User: The target is a PepSY domain-containing protein from Alphaproteobacteria.

Target sequence: MSTAVFGLFSSFGGLVANAQTSDVEDVKNLLAAQVRDQGHTCDEPQSATKEENLSKPDEEVWDLECEDATYRVKLVPDMAAEIEKIE

Starting minibinder: SREERLRRIINSYFDRIPDMDPEDMIEALRELKEEVVGFVKNEESKEQVEEMFDAAIKRIERKLKSKELRHWLLNFQIRLVLKVAAILKQQ

Modelled complex:
């Protein structure tokens, strides 16, 4: 369980904070964790998009857009993810 | 939703696993395997999930360095979340 999930903005006034967290939002945060753990910056993850044309069924490729750069993450089975910084 | 509940279960295990000794990690992964399989109806999909976990457990048994294991665990977590999402959307 993530104990770091506490500054919740689920209900700011004037904005319908959809409490439904999509799997894409959760995947965005997990991708950012992987990128940072491998030594990249990614200060503020903004979006995660699956690259269908580069993906295989068992080896999906996702682009994680951060404020500093976009990171292309290949989810290679049975090893660490392969990360390429795209400037 | 059932997918969101399962994602939360998966993520809660992976908040704890990196701090465990390898034997405890293996036991935790076996527990999580049974929980995930319990959400899956299709027998072929159950087998796919079981194979994914069994490969992970064998990897830990080979005694990776802790930094490499951490990178690998994060990748496994992402792949597992994506896999269960795909399976549950088909059910």
């Amino acid at each position: 369980m993530s104990t770091a999930v506490f500054g919740l903005f689920s209900s700011f006034g004037g904005l319908v904070a959809n409490a439904q967290t999509s799997d894409v939002e959760d995947v965005k945060n997990l991708l950012a964790a992987q990128v940072r753990d491998q030594g990249h910056t990614c200060d503020e993850p903004q979006s995660a998009t699956k690259e269908e044309n580069l993906s295989k069924p068992d080896e999906e490729v996702w682009d994680l857009e951060c404020e500093d750069a976009t990171y292309r993450v290949k989810l290679v089975p049975d090893m660490a993810a392969e990360i390429e910084k795209i400037e | 939703s059932r997918e969101e509940r399962l994602r939360r279960i998966i993520n809660s295990y992976f908040d704890r696993i990196p701090d465990m000794d390898p034997e405890d990690m293996i036991e935790a992964l076996r527990e999580l395997k049974e929980e995930v399989v319990g959400f899956v109806k299709n027998e072929e999909s159950k087998e796919q999930v079981e194979e994914m976990f069994d490969a992970a457990i064998k990897r830990i048994e080979r005694k990776l360095k802790s930094k490499e294991l951490r990178h690998w665990l994060l990748n496994f977590q992402i792949r597992l979340v994506l896999k269960v999402a795909a399976i549950l959307k088909q059910q």

Expert: All structures and binding effects discussed here are computed, not measured.

User: With the starting design as the reference, what's the predicted binding outcome of L82K in the binder?

Expert: A large reduction. Leu82, on the binder's fourth helix, rests against the target's Val27 and Trp62. With lysine there, no reliable bound arrangement emerges, probably because a charge is costly to bury against these nonpolar side chains. Leucine stays.

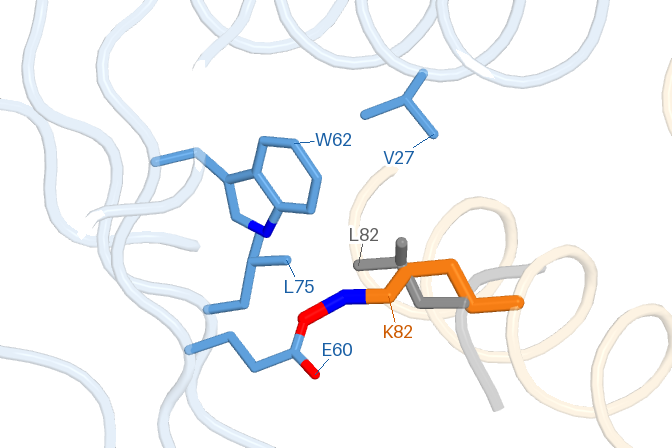
L82K beside target Val27, Glu60, Trp62 and Leu75, with the old side chain gray, the new one orange and target residues blue. These views use one predicted model apiece and draw its polar contacts as dashes; a bond that most other predictions lack is treated as absent in the text.

User: Evaluate the effect of S12E on predicted affinity.

Expert: There is no discernible effect. Neither serine nor glutamate at this position on the binder's first helix keeps a lasting contact with the target. The reference is unchanged.

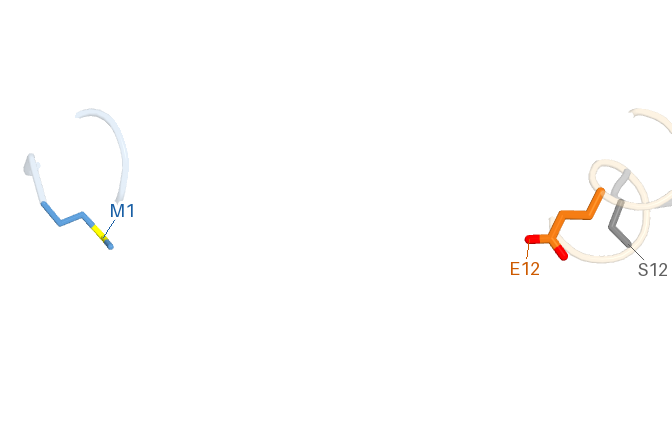
S12E, shown with target Met1.

User: Can you tell me whether N11F improves or worsens modelled binding?

Expert: It improves it. Asn11, on the binder's first helix, only grazes the target's Asp26 and Leu30, whereas phenylalanine settles against both. The ring plausibly covers more of the nonpolar surface on that target helix. Binder Arg8 also gains a salt bridge to target Asp26. This variant becomes the reference.

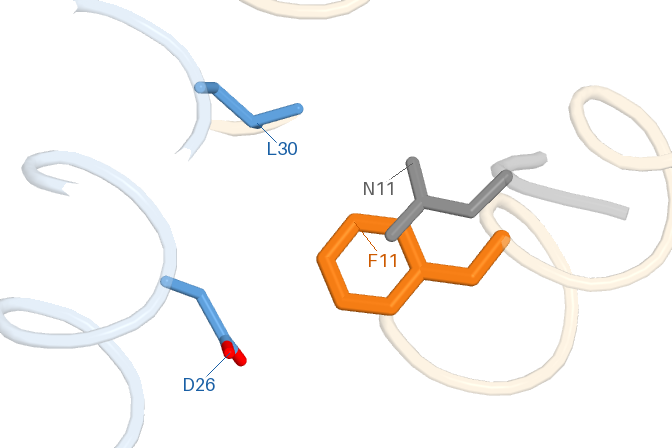
N11F beside target Asp26 and Leu30.

User: Is I78Y expected to weaken or strengthen the association?

Expert: It is expected to weaken it greatly. Ile78, on the binder's fourth helix, nestles among the target's Leu30, Leu31, Gln34 and Leu75. The tyrosine variant has no dependable placement, which suggests that this mostly nonpolar pocket cannot take a large ring with a polar tip. Isoleucine stays.

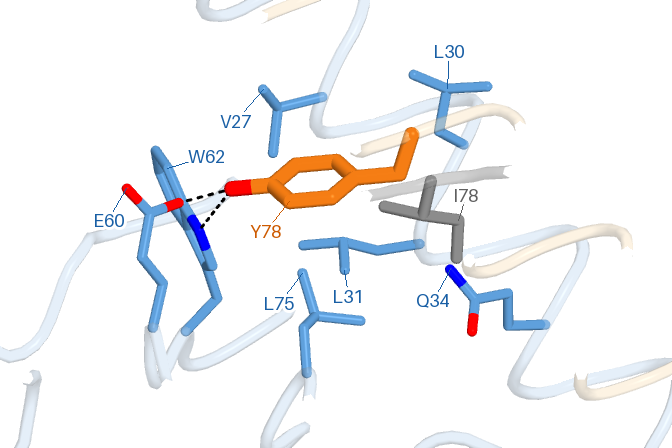
I78Y among target residues including Leu30, Leu31, Gln34 and Leu75.

User: What's the binding outcome of R59F?

Expert: No meaningful shift is predicted. Arg59, on the binder's third helix, hydrogen bonds to the backbone of target Asp78, which phenylalanine merely brushes. Binder Arg70 also stops packing against target Asp37. Neither lost contact appears essential, and the reference stands.

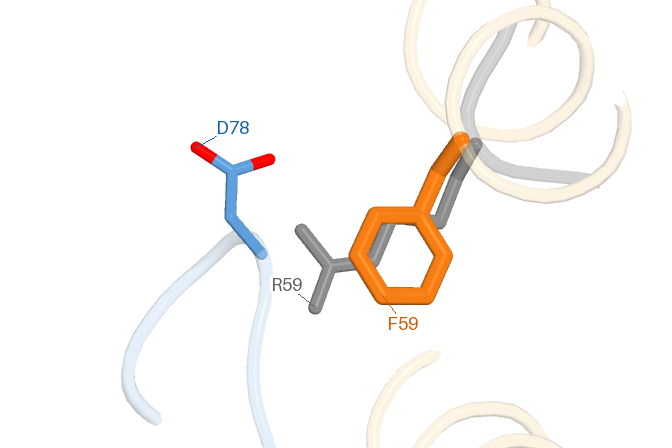
R59F beside target Asp78.

User: Evaluate the combined effect of E4D and Q77A on affinity.

Expert: Predicted affinity decreases sharply. In the reference, Glu4 on the binder's first helix hardly reaches target Ser22, while Gln77 on its fourth lies against target Leu30. With both shortened, no convincing complex forms. Lost cover over Leu30 is a plausible cause, but this trial cannot separate the changes. Neither is kept.

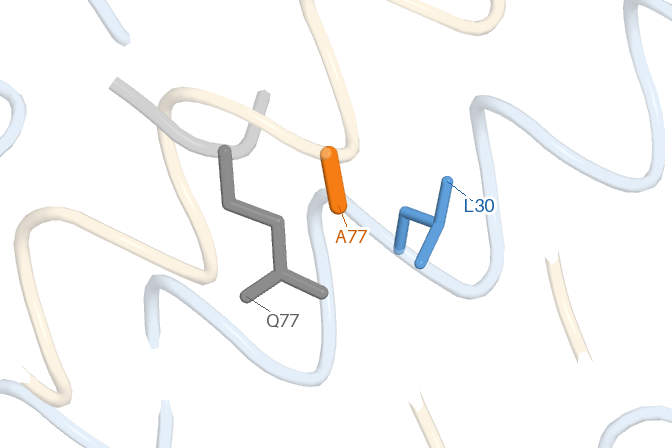
Q77A beside target Leu30.

User: Can you tell me whether F11Y with R79K improves or worsens binding?

Expert: The pair worsens predicted binding. Binder Tyr11 keeps the contact with target Asp26 and adds a hydrogen bond to it, but loses phenylalanine's packing against target Leu30. On the binder's fourth helix, Arg79 lies along target Leu75 and Pro77. Lysine gives up the proline contact and hydrogen bonds to the backbones of target Asp58 and Leu75.

Among other shifts, binder Arg8 loses its salt bridge. The new hydrogen bonds may not repay the lost nonpolar contact, though neither change can be blamed alone. Both are dropped.

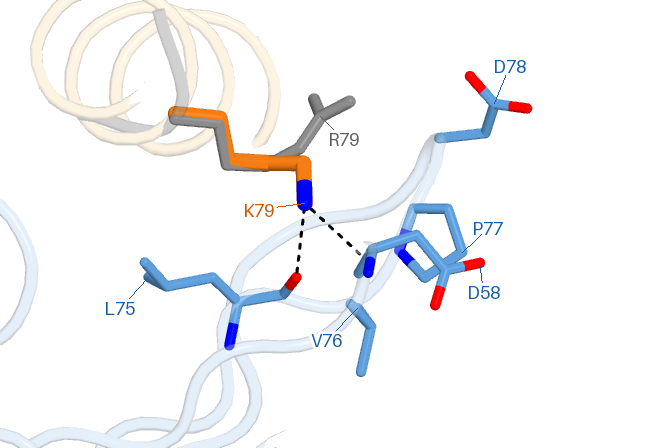
R79K with target Asp58, Leu75, Val76, Pro77 and Asp78.

User: Does L82F weaken or strengthen the modelled association?

Expert: It weakens it severely. Binder Leu82 fits against target Val27 and Trp62, but the phenylalanine variant cannot be placed with confidence. Both side chains are hydrophobic, so the likely problem is the ring's size and rigid shape. The reference keeps leucine.

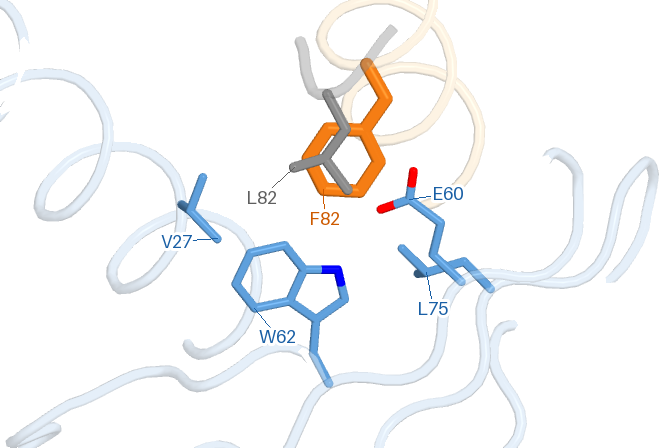
L82F beside target Val27, Glu60, Trp62 and Leu75.

User: What's the predicted outcome of F11V?

Expert: A reduction in binding. Where binder Phe11 covers target Asp26 and Leu30, valine only skims Leu30, and the salt bridge from binder Arg8 to Asp26 disappears. This position seems to need reach as well as nonpolar character, so phenylalanine stays.

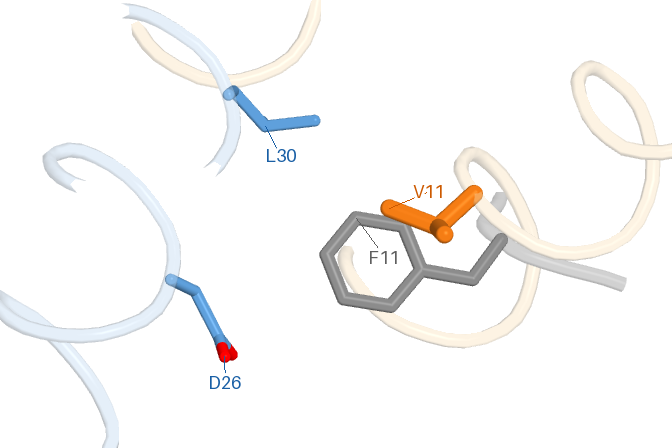
F11V beside target Asp26 and Leu30.

User: Evaluate the effect of R79W on affinity for the target.

Expert: Computed affinity decreases steeply. Binder Arg79 runs alongside target Leu75 and Pro77, whereas tryptophan leaves no trustworthy bound structure. A flexible, positive side chain probably suits this spot, near target Asp58 and Glu60, better than a broad, rigid ring. Arginine is retained.

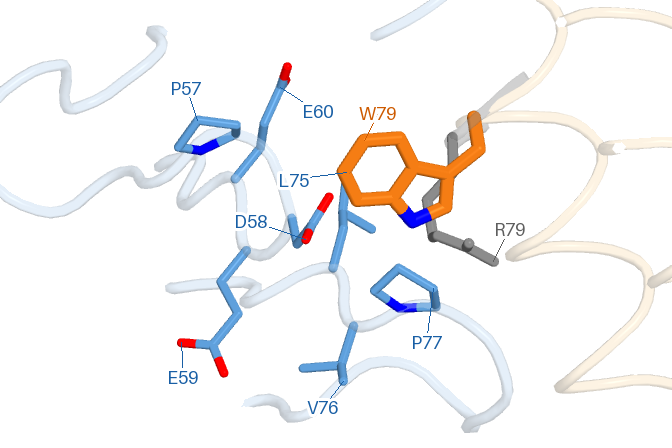
R79W with target residues including Asp58, Glu60, Leu75 and Pro77.

User: Can you tell me whether W72L improves or worsens binding?

Expert: It greatly improves predicted binding. Trp72, on the binder's fourth helix, leans on Asp78 and Met79 in a target loop, and leucine keeps only the Asp78 contact. The contacts alone don't explain the gain, though the bulky tryptophan may sit awkwardly against the loop. W72L joins N11F in the reference.

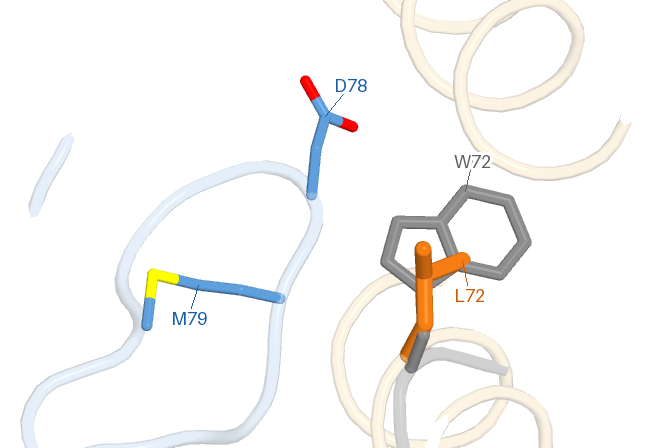
W72L beside target Asp78 and Met79.

User: Does L72F weaken or strengthen the association?

Expert: It is predicted to do neither. Binder Phe72 touches target Met79 as well as Asp78, and binder Glu4 gains a hydrogen bond to target Ser22. Since the Met79 contact returns without penalty, tryptophan's drawback more likely lies in its larger ring system. Leucine stays.

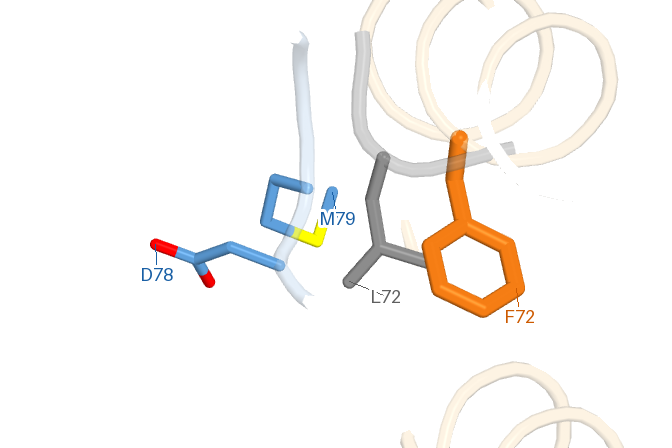
L72F beside target Asp78 and Met79.

User: What's the binding outcome of A56V together with H71G?

Expert: A predicted improvement. Position 56, on the binder's third helix, only grazes target Asp78 as either alanine or valine. His71, on its fourth helix, hydrogen bonds to target Asp37 and sits against Asp37, Gln38 and Ala80. Glycine gives these up but preserves the backbone hydrogen bond to target Gln34.

Binder Asn75 now packs against target Ala80 and Ala81, while it and binder Ile78 lose contacts with Gln34. Removing histidine may let the helix settle differently, but neither change is tested alone. Both enter the reference.

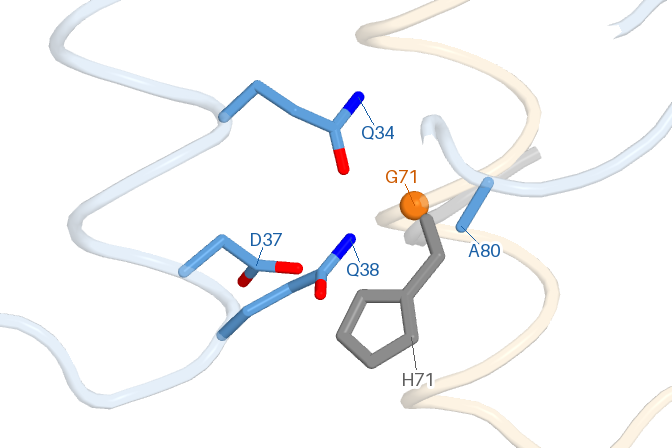
H71G with target Gln34, Asp37, Gln38 and Ala80.

User: Evaluate the effect of L82I on computed affinity.

Expert: No effect is discernible. Binder Ile82 meets target Val27 and Trp62 as leucine does, with a few contact shifts elsewhere. The site appears to accept a similarly sized aliphatic side chain, in contrast to lysine or phenylalanine. The change is not carried forward.

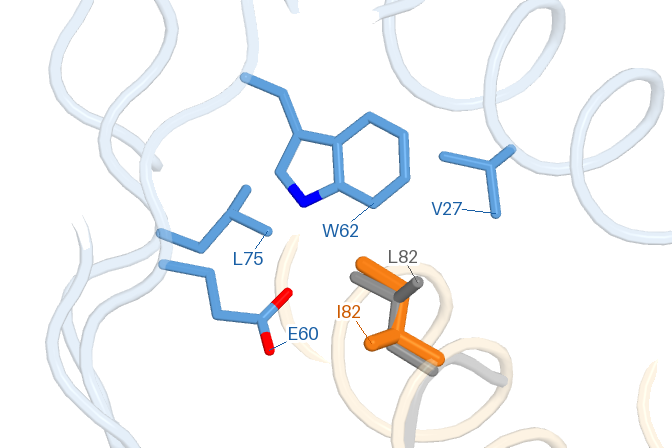
L82I beside target Val27, Glu60, Trp62 and Leu75.

User: Can you tell me whether V81Y improves or worsens predicted binding?

Expert: It worsens it. Val81, on the binder's fourth helix, has only glancing contact with target Val27 and Leu30. Tyrosine presses against target Asp26 and Val27 and hydrogen bonds to Asp23 and Asp26, while binder Arg7 loses its packing against Asp23. The ring may crowd that arginine, or strip water from the acidic groups at too high a cost. Valine stays.

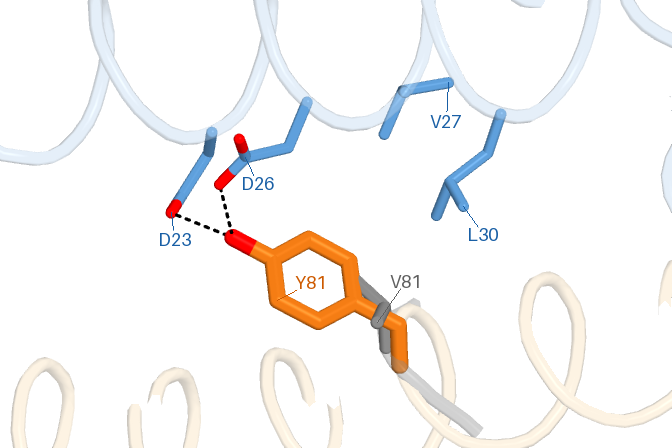
V81Y with target Asp23, Asp26, Val27 and Leu30.

User: Does K89R weaken or strengthen the modelled association?

Expert: It does neither. Near the end of the binder's fourth helix, lysine and arginine each form a salt bridge with target Asp23, so either positive group seems to serve. The reference keeps lysine.

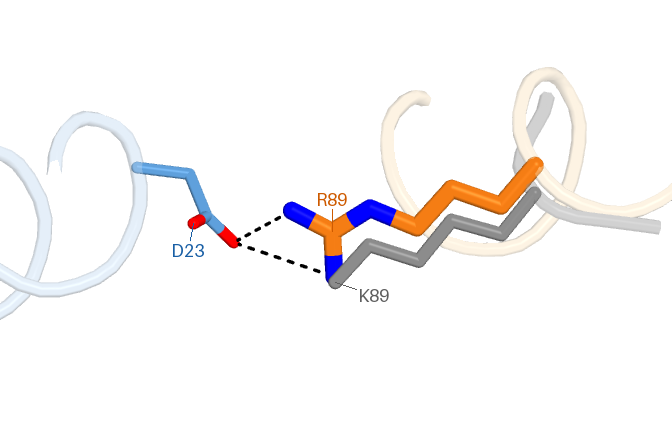
K89R beside target Asp23.

User: What's the binding outcome of R70Y with N75K?

Expert: A large predicted reduction, with no well-defined complex. Both positions are on the binder's fourth helix. Arg70 forms a salt bridge with target Asp37, while Asn75 hydrogen bonds to the backbones of target Val76 and Met79 and tucks against Ala80 and Ala81. Tyrosine lacks the charge, and lysine probably cannot reproduce the short amide's fit. Either or both could be responsible, and neither is kept.

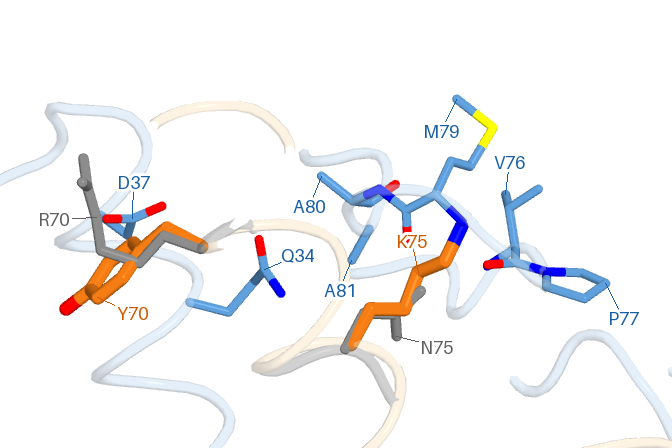
N75K and R70Y, laid onto the earlier design's pose, with target residues including Asp37, Val76, Met79, Ala80 and Ala81.

User: Evaluate the effect of I78R plus L82I on affinity.

Expert: Predicted affinity falls sharply. In the reference, binder Ile78 sits among target Leu30, Leu31 and Leu75, and binder Leu82 meets target Val27 and Trp62. The variant finds no reliable placement. Because L82I alone is neutral, I78R is the likely cause, presumably by pushing a long, charged side chain into a cluster of leucines. The reference stands.

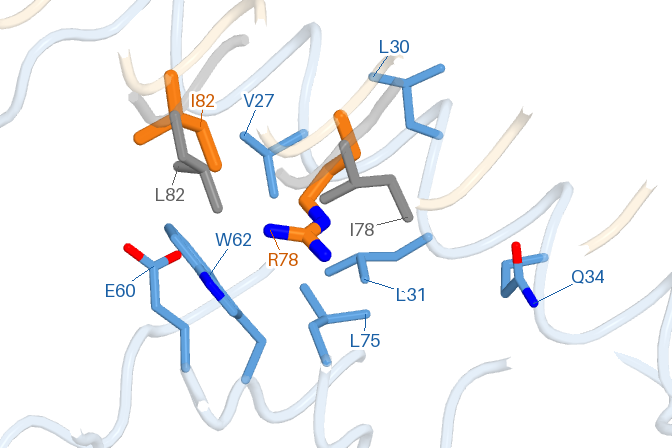
I78R and L82I with target residues including Val27, Leu30, Leu31, Trp62 and Leu75.

User: Can you tell me whether V56Y improves or worsens binding?

Expert: It worsens modelled binding. Binder Val56 scarcely reaches target Asp78, whereas tyrosine lies against Asp78 and Met79 and hydrogen bonds to their backbones. Although other contacts also appear, binder Arg59 and Leu72 both lose their packing against Asp78. Tyrosine may displace neighbours that suit this loop better, and it is not kept.

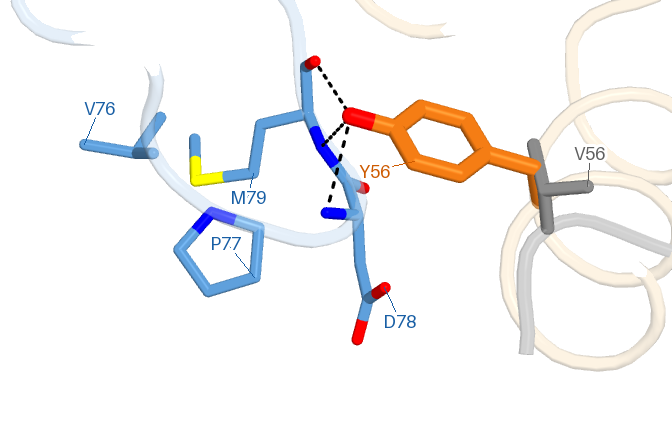
V56Y with target Val76, Pro77, Asp78 and Met79.

User: Which design comes out best overall?

Expert: The one carrying N11F, A56V, H71G and W72L. It is predicted to bind far better than the starting design, and its interface is modelled with confidence.

Its sequence: SREERLRRIIFSYFDRIPDMDPEDMIEALRELKEEVVGFVKNEESKEQVEEMFDAVIKRIERKLKSKELRGLLLNFQIRLVLKVAAILKQQ

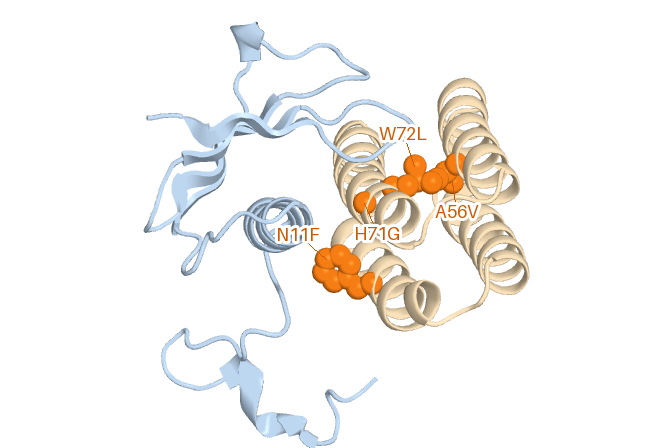
The whole final complex, with the target pale blue, the binder pale orange and side chains that differ from the start as orange spheres.

User: What does this target want from a binder?

Expert: The predictions favor a closely fitted aliphatic centre on the binder's fourth helix. Ile78 sits among target Leu30, Leu31 and Leu75, and leucine or isoleucine at binder position 82 meets target Val27 and Trp62. From the first helix, binder Phe11 extends the cover over target Leu30 better than asparagine or valine does.

Around that centre, the favored design sets positive side chains against the target's acids: binder Arg7 and Arg8 at Asp26, Arg70 at Asp37, and lysine or arginine at position 89 facing Asp23. It also keeps binder Asn75 bonded to the target loop's backbone, Gln77 against target Leu30, and Arg79 along target Leu75 and Pro77. The evidence for binder positions 70, 75 and 77 comes only from paired changes.

Near the target's Asp78 loop, the predictions favor limited bulk: leucine or phenylalanine over tryptophan at binder position 72, and Val56 with Gly71 as a pair. They disfavor positive charges or aromatic rings at binder positions 78 and 82, tryptophan at 79, and tyrosine at 56 or 81, where predicted binding weakens despite the added hydrogen bonds.